# Minibinder mutations against a bacterial RimI-like enzyme

The target was a bacterial ribosomal protein S18 acetylase RimI-like enzyme.

Target sequence: MTIRIRPYASHDWDFLAHIHDRARLDELRLSVGLNAFRTLAQTAQGEGLFDGQLYVAEQDERIVGFIAADEGEITWLYVDPDHYRQGVGRALLRHVLITAKGGMSTSVLDGNDPALQLYLSEGFKIIETREGTLQGLDGVRARGHILARRFSF

Starting binder: RRRSRRYRRRLRRLKRRVKAALRRRRGRDVIIFDDGNNVKFVYRGRPYLVLFDDDLTPFQVPYDLLSEEARRRLRRR

Modelled complex:
Amino acid sequence: MTIRIRPYASHDWDFLAHIHDRARLDELRLSVGLNAFRTLAQTAQGEGLFDGQLYVAEQDERIVGFIAADEGEITWLYVDPDHYRQGVGRALLRHVLITAKGGMSTSVLDGNDPALQLYLSEGFKIIETREGTLQGLDGVRARGHILARRFSF
Amino acid sequence: RRRSRRYRRRLRRLKRRVKAALRRRRGRDVIIFDDGNNVKFVYRGRPYLVLFDDDLTPFQVPYDLLSEEARRRLRRR
Repeated sequence: MTIRIRPYASHDWDFLAHIHDRARLDELRLSVGLNAFRTLAQTAQGEGLFDGQLYVAEQDERIVGFIAADEGEITWLYVDPDHYRQGVGRALLRHVLITAKGGMSTSVLDGNDPALQLYLSEGFKIIETREGTLQGLDGVRARGHILARRFSF
Repeated sequence: RRRSRRYRRRLRRLKRRVKAALRRRRGRDVIIFDDGNNVKFVYRGRPYLVLFDDDLTPFQVPYDLLSEEARRRLRRR
């Protein structure tokens, strides 16, 4: 089973939306609950999905995940729930890290331990844990971890 | 509470290396500030901090992602 990483193309959109709209539910169940759910279509433009680099993962000619990064911040990382624990998230992450210049940072909701462990295993460190606000039905408060990887000279 | 002369020399050298790397990679589009024990820079309108842990390992983070309390603590170090 080979995971291939390539740049996003516009014909990938429906696959990304499908992946996000299922995987985000799993993430929210682990953290702040489902009342915070919004689709990829509702958030992609306003939350910068296309502002930087956007890559997709392919396995057996299927899109199984994607990652977005902009100016030293990973902003989106989602894997198809049917393909969890197959190294897809790590392959996407490593692809972005190979091309990073200097440092990389990201945020992870408290409770999302699978994502947190992935980042820690790839050299990220928790810089701060803080309270924030997520968009949702009641303006849900959430805890998040700010992560940074060591600065590369 | 106070750092040795050797530690302060190492920190200064590492800060210079960080600044050089930032200039090499981002060119004239980066504005760098010396901020005590850290390096602060602005790139394309966004502020960043390069902080050093106790082992003098540098970490880059967008400054606006940090809480006000964390930012205050880093300025005092």

All structures and effects on binding described here were computed, and none was measured in the laboratory.

## Val18 to Tyr, Tyr43 to His

Val18, in the binder's first helix, packed against the target's Phe151 and Phe153, while Tyr43, in the second strand, rested on the target's Glu71. The pair of mutations was predicted to be very damaging, and the mutant could not be placed reliably. Tyrosine may have crowded the phenylalanines, or histidine covered the glutamate less well. The parent was kept.

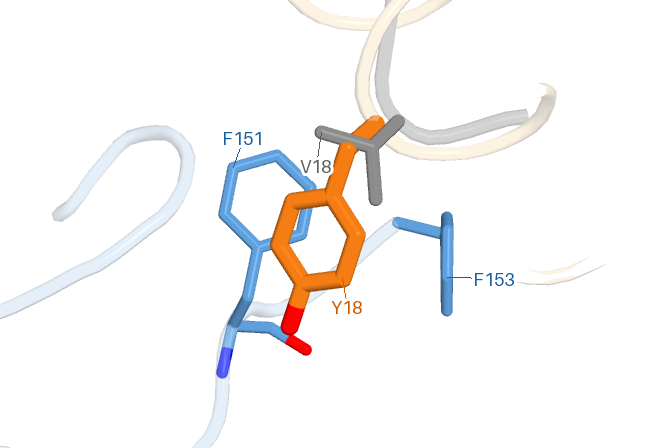
Val18 to Tyr overlaid on the parent's pose by the target's Phe151 and Phe153, with the old side chain gray, the new one orange and target residues blue. Only one of the repeated predictions is pictured each time, with dashes for its possible hydrogen bonds; a bond that most other predictions lack is treated as absent in the text.

## Leu22 to Ile, Pro62 to Arg

Leu22, in the first helix, lay against the target's Phe151; Pro62, in the fourth strand, grazed the target's Ser105. This mutant came out behind in the prediction. Ile22 kept the packing, and Arg62 formed a salt bridge with the target's Glu73. However, the binder's Arg46 switched from Glu73 to the target's Asp70, and its Leu65 lost a backbone hydrogen bond. The new bridge may merely have displaced an existing one.

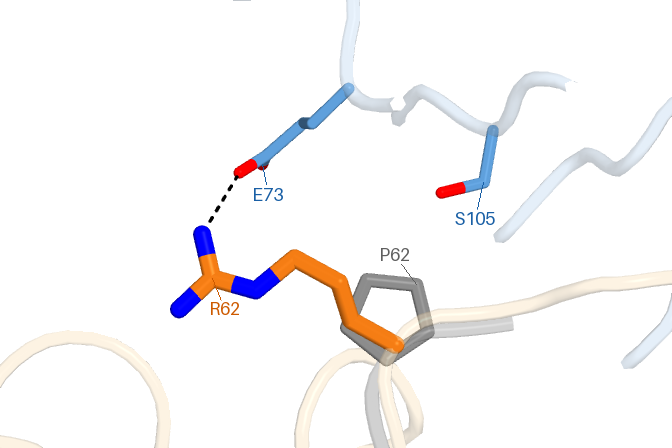
Pro62 to Arg, with the target's Glu73 and Ser105.

## Arg24 to Phe

The binder's Arg24, in the first helix, hydrogen-bonded to the backbone of the target's Phe153. Phenylalanine was predicted to weaken binding and left the pose uncertain. Its ring has no hydrogen-bond donor, a likely handicap at the target's polar chain end.

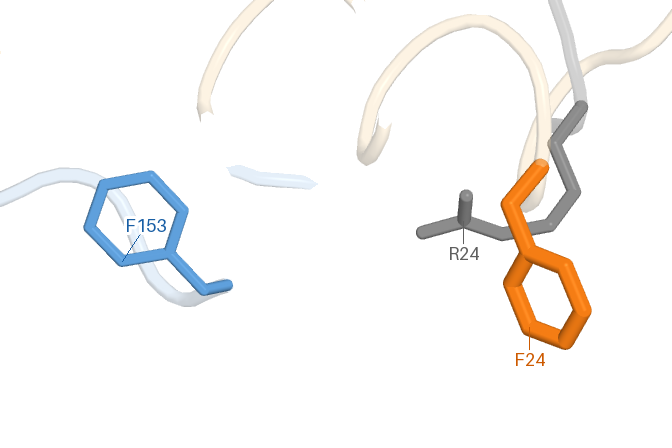
Arg24 to Phe, with the target's Phe153.

## Pro58 to Ser, Ala70 to Val

Pro58, in the fourth strand, packed on the target's Phe151 and Phe153 and shared a backbone hydrogen bond with Phe151. Ala70, in the second helix, only brushed the target's Glu128. The result was a large predicted loss, with no dependable pose. Removing proline's rigid, nonpolar ring was the more obvious explanation, though valine may have contributed.

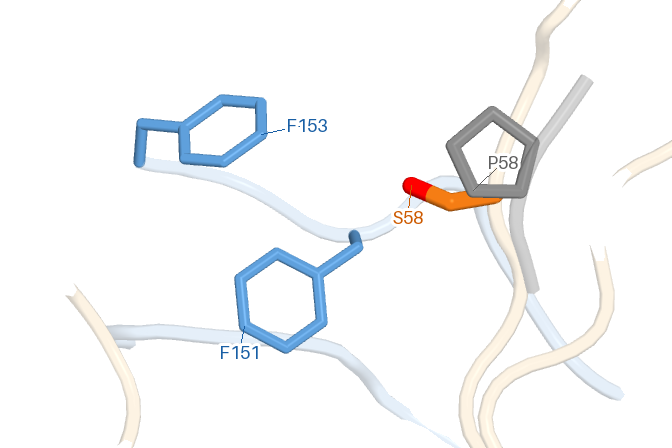
Pro58 to Ser, with the target's Phe151 and Phe153.

## Val50 to Ala, Ser67 to Tyr

Val50, in the third strand, touched the target's Phe151, and the loop residue Ser67 hydrogen-bonded to the target's Glu128 through both backbone and side chain. The mutant was expected to be a much weaker binder, and its placement was unresolved. Alanine could have left a gap, or tyrosine could have overfilled a small polar site.

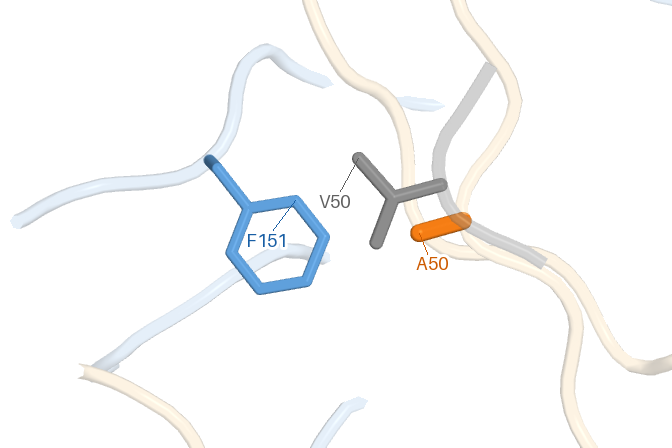
Val50 to Ala, with the target's Phe151.

## Leu22 to Phe, Asp64 to Pro

Leu22 packed on the target's Phe151, whereas Asp64, in a binder loop, had no lasting contact. These mutations fell far behind the parent in the prediction, yielding no trustworthy pose. Either extra bulk against Phe151 or a loop constrained by proline might have been responsible.

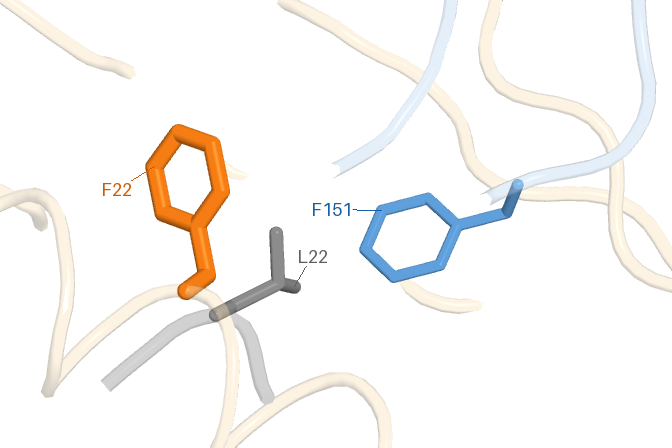
Leu22 to Phe, with the target's Phe151.

## Arg75 to Ala

Arg75, in the binder's second helix, had no steady partner on the target. Alanine was predicted to be advantageous, and this mutant became the parent. Ala75 made no steady contact either, but the binder's Leu66 gained a backbone hydrogen bond to the target's Arg130. The benefit seemed indirect, perhaps from reduced charge repulsion within an arginine-rich helix.

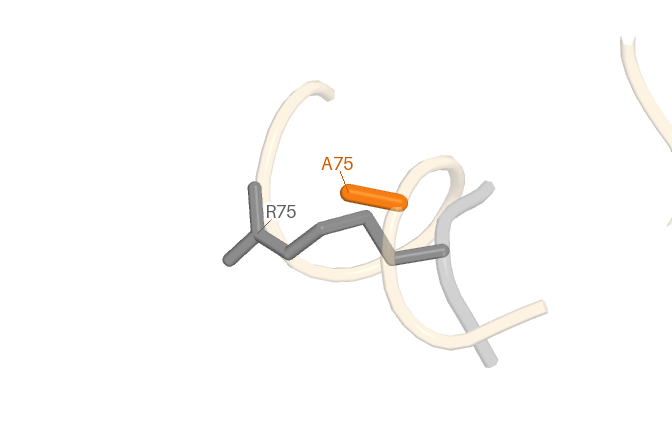
Arg75 to Ala, with no target residue near enough to draw.

## Tyr48 to Leu

Tyr48, in the third strand, hydrogen-bonded to the backbone of the target's Glu71. Leucine was predicted to weaken binding sharply, and no convincing pose emerged. The mutation removed both a hydroxyl and a broad, flat ring, and either might have mattered.

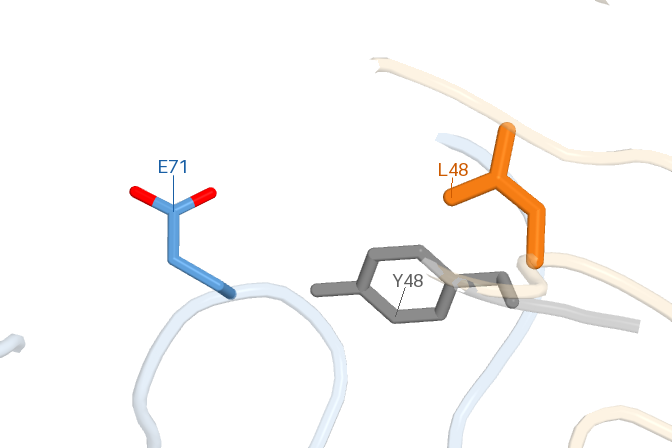
Tyr48 to Leu overlaid on the parent's pose, with the target's Glu71.

## Arg26 to Asp, Arg46 to Asn

Arg26, in the first helix, lightly touched the target's Glu71 and Lys101; Arg46, in the third strand, formed a salt bridge with the target's Glu73. Replacing both brought a predicted loss. Asp26 had no stable contact, and Asn46 hydrogen-bonded to Glu71 instead. The binder also lost Arg44's salt bridge to Glu71 and backbone hydrogen bonds from Gln60 and Leu66. This acidic patch probably preferred positive partners.

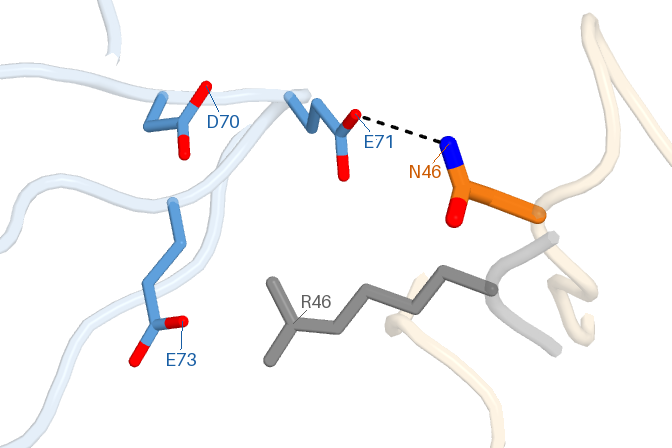
Arg46 to Asn, with the target's Asp70, Glu71 and Glu73.

## Tyr48 to Trp

The parent's Tyr48 still bonded to the backbone of the target's Glu71. Tryptophan was predicted to be tolerated, with no clear gain, so tyrosine stayed. Trp48 gave up the hydrogen bond but packed on the target's Glu71 and Gly72, while contacts of the binder's Gln60, Pro62 and Leu65 shifted or lapsed. Together with the leucine mutant, this suggested that a large aromatic ring mattered more than the hydrogen bond.

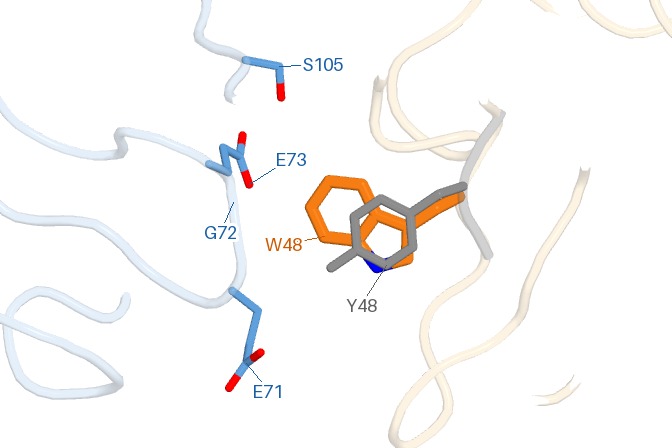
Tyr48 to Trp, with the target's Glu71, Gly72, Glu73 and Ser105.

## Phe59 to Tyr, Arg76 to Glu

Phe59, in the fourth strand, packed across the target's Lys125, Ile127, Ala148, Arg149 and Arg150. The binder's Arg76, in the second helix, made no persistent contact. The mutant came out ahead in the prediction, and both mutations were carried forward. Tyr59 kept the same partners and Glu76 found none, so the contacts did not explain the gain. A hydroxyl might have suited the charged surroundings, or glutamate might have steadied the basic helix.

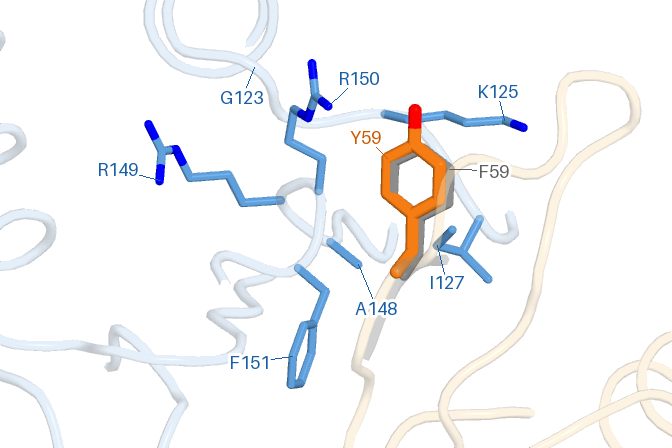
Phe59 to Tyr, with target residues including Lys125, Ile127, Ala148, Arg149 and Arg150.

## Leu51 to Trp, Arg71 to Leu

Leu51, in the third strand, packed on the target's Ile127; Arg71, in the second helix, lacked a regular partner. Together the mutations were predicted to strengthen binding, making this mutant the parent. Trp51 stayed on Ile127, joined by the binder's Val61, and Leu71 packed on the target's Glu131, Ala142 and Arg143. The binder's Leu74 gained a backbone hydrogen bond to the target's Arg24.

Docking the second helix may have outweighed the costs: the binder's Leu65 and Ser67 lost hydrogen bonds, and its Asp64 approached the target's like-charged Glu73. Neither mutation was tested alone.

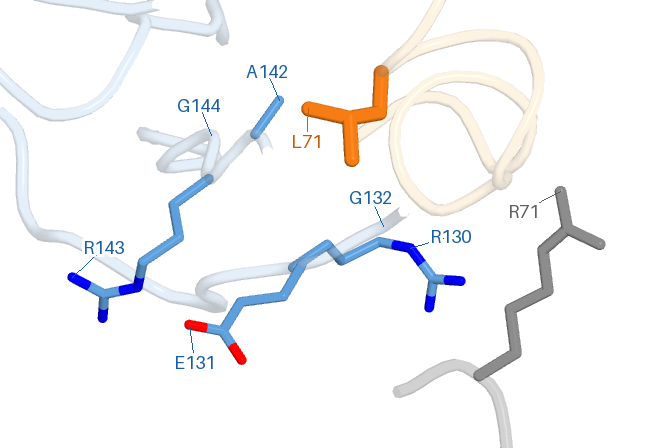
Arg71 to Leu, with the old binder overlaid on the new pose, near target residues including Glu131, Ala142 and Arg143.

## Val18 to Met

Val18 still sat against the target's Phe151 and Phe153. With methionine, the design was expected to be a weaker binder. Met18 touched both rings, and the binder's Leu14 and Gln60 gained packing there, but its Ala21 left Phe151 and its Arg24 and Arg25 each lost a hydrogen bond to the target's backbone. The longer side chain probably nudged the helix aside, consistent with the earlier tyrosine mutant.

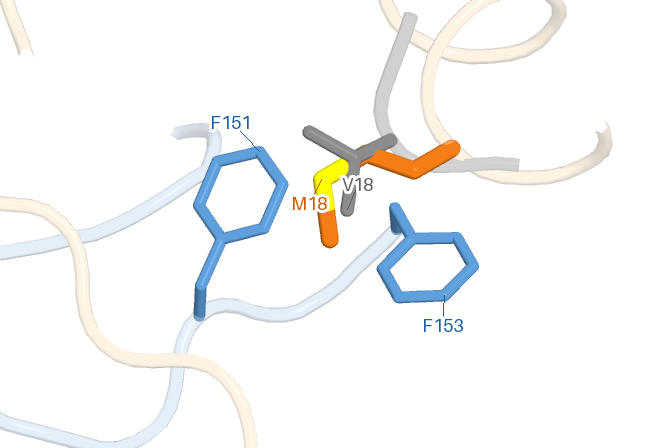
Val18 to Met, with the target's Phe151 and Phe153.

## Glu76 to Leu

In this parent, the binder's Glu76 packed on the target's Leu137. Leucine made essentially no predicted difference and was not adopted. Leu76 additionally reached the target's Ala36, and the binder's Arg72 met the target's Leu134, but Tyr59 lost the target's Ile127. Negative charge seemed dispensable here.

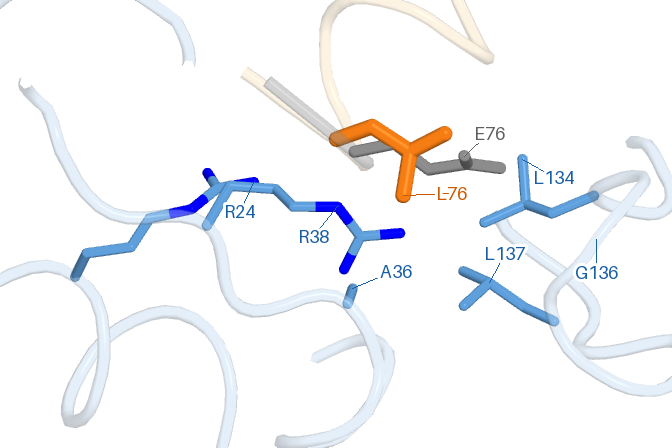
Glu76 to Leu, with target residues including Ala36, Leu134 and Leu137.

## Arg73 to Tyr, Glu76 to Ala

In the binder's second helix, Arg73 lay against the target's Glu47 and Glu76 against its Leu137. The prediction put this mutant behind the parent. Both new side chains only skimmed the target, and the binder's Ala75 left the target's Val32. New contacts from the binder's Leu71, Ala75 and Arg77 apparently failed to offset the loss of two long side chains' packing.

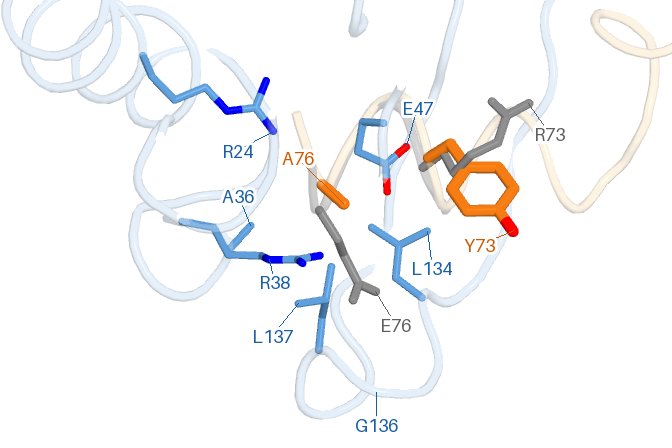
Arg73 to Tyr and Glu76 to Ala, with target residues including Arg38, Glu47 and Leu137.

## Thr57 to Asp, Ala75 to Phe

Thr57, in the fourth strand, packed on the target's Arg150. The binder's Ala75 touched the target's Val32 and made a backbone hydrogen bond to the target's Arg24. The combination was predicted to be strongly damaging. Asp57 added a salt bridge to Arg150, but Phe75 held no contact, and the binder's Tyr59, Leu71 and Arg77 each lost one. Phenylalanine may have been too large for the docked helix, although aspartate could have shared the blame.

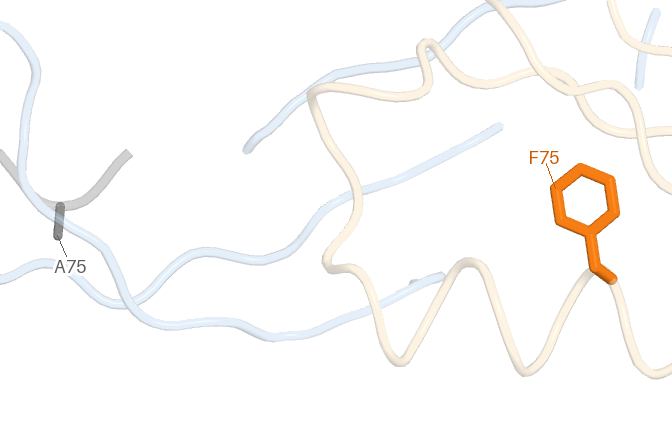
Ala75 to Phe, with the old binder overlaid on the new pose and no target residue within drawing range.

## Ser67 to Trp, Glu76 to Trp

The binder's Ser67 now just grazed the target's Arg130, while Glu76 rested on the target's Leu137. The two tryptophans produced a large predicted loss. Trp67 packed on the target's Arg130 and Glu131 and bonded to the latter's backbone; the binder's Trp76 packed on the target's Arg38 and Leu137. Salt bridges appeared elsewhere, but the binder's Leu65 and Ala75 lost packing. The added contacts did not explain the outcome; bulk may have strained the loop or helix.

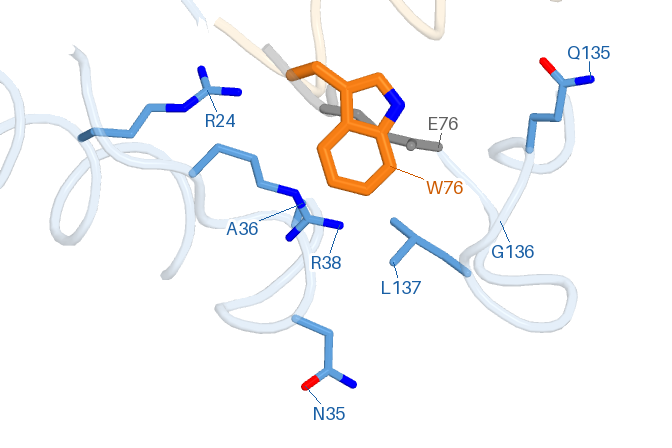
Glu76 to Trp, with target residues including Arg38 and Leu137.

## What the predictions favored

The best design carried Leu51 to Trp, Phe59 to Tyr, Arg71 to Leu, Arg75 to Ala and Arg76 to Glu. It came out far ahead of the start in the prediction, with a confidently modelled interface.

Final binder: RRRSRRYRRRLRRLKRRVKAALRRRRGRDVIIFDDGNNVKFVYRGRPYLVWFDDDLTPYQVPYDLLSEEALRRLAER

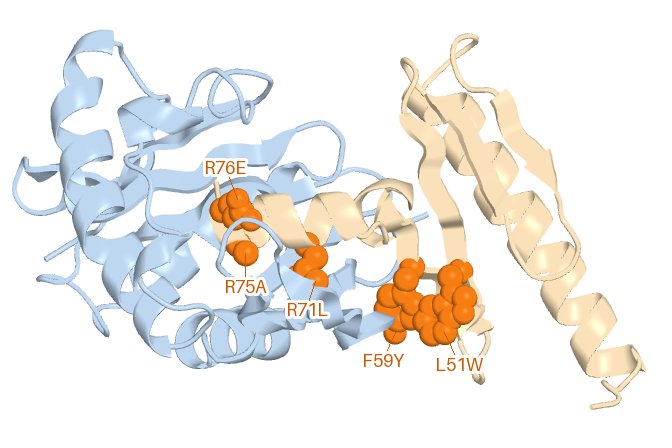
The final complex, with the target pale blue, the binder pale orange and side chains differing from the start as orange spheres.

The predictions favored compact nonpolar residues around the target's Phe151 and Phe153 (binder Val18, Ala21, Leu22 and Pro58), with binder Arg24 and Arg25 bonding to the nearby backbone. At the target's acidic Glu71 and Glu73, they favored binder Arg44 and Arg46 and a large aromatic at position 48. The best design covered the target's Ile127 with Trp51 and Tyr59, and docked its second helix through Leu71, Arg73, Leu74 and a small Ala75. Glutamate or leucine served at binder position 76.

The predictions argued against enlarging binder position 18, losing the arginine at 24 or losing the ring at 48. Less certainly, since the mutations came in pairs, they disfavored bulky aromatics at 22, 67 and 75, and replacing Arg46 or Pro58. New salt bridges were not enough when established contacts were lost.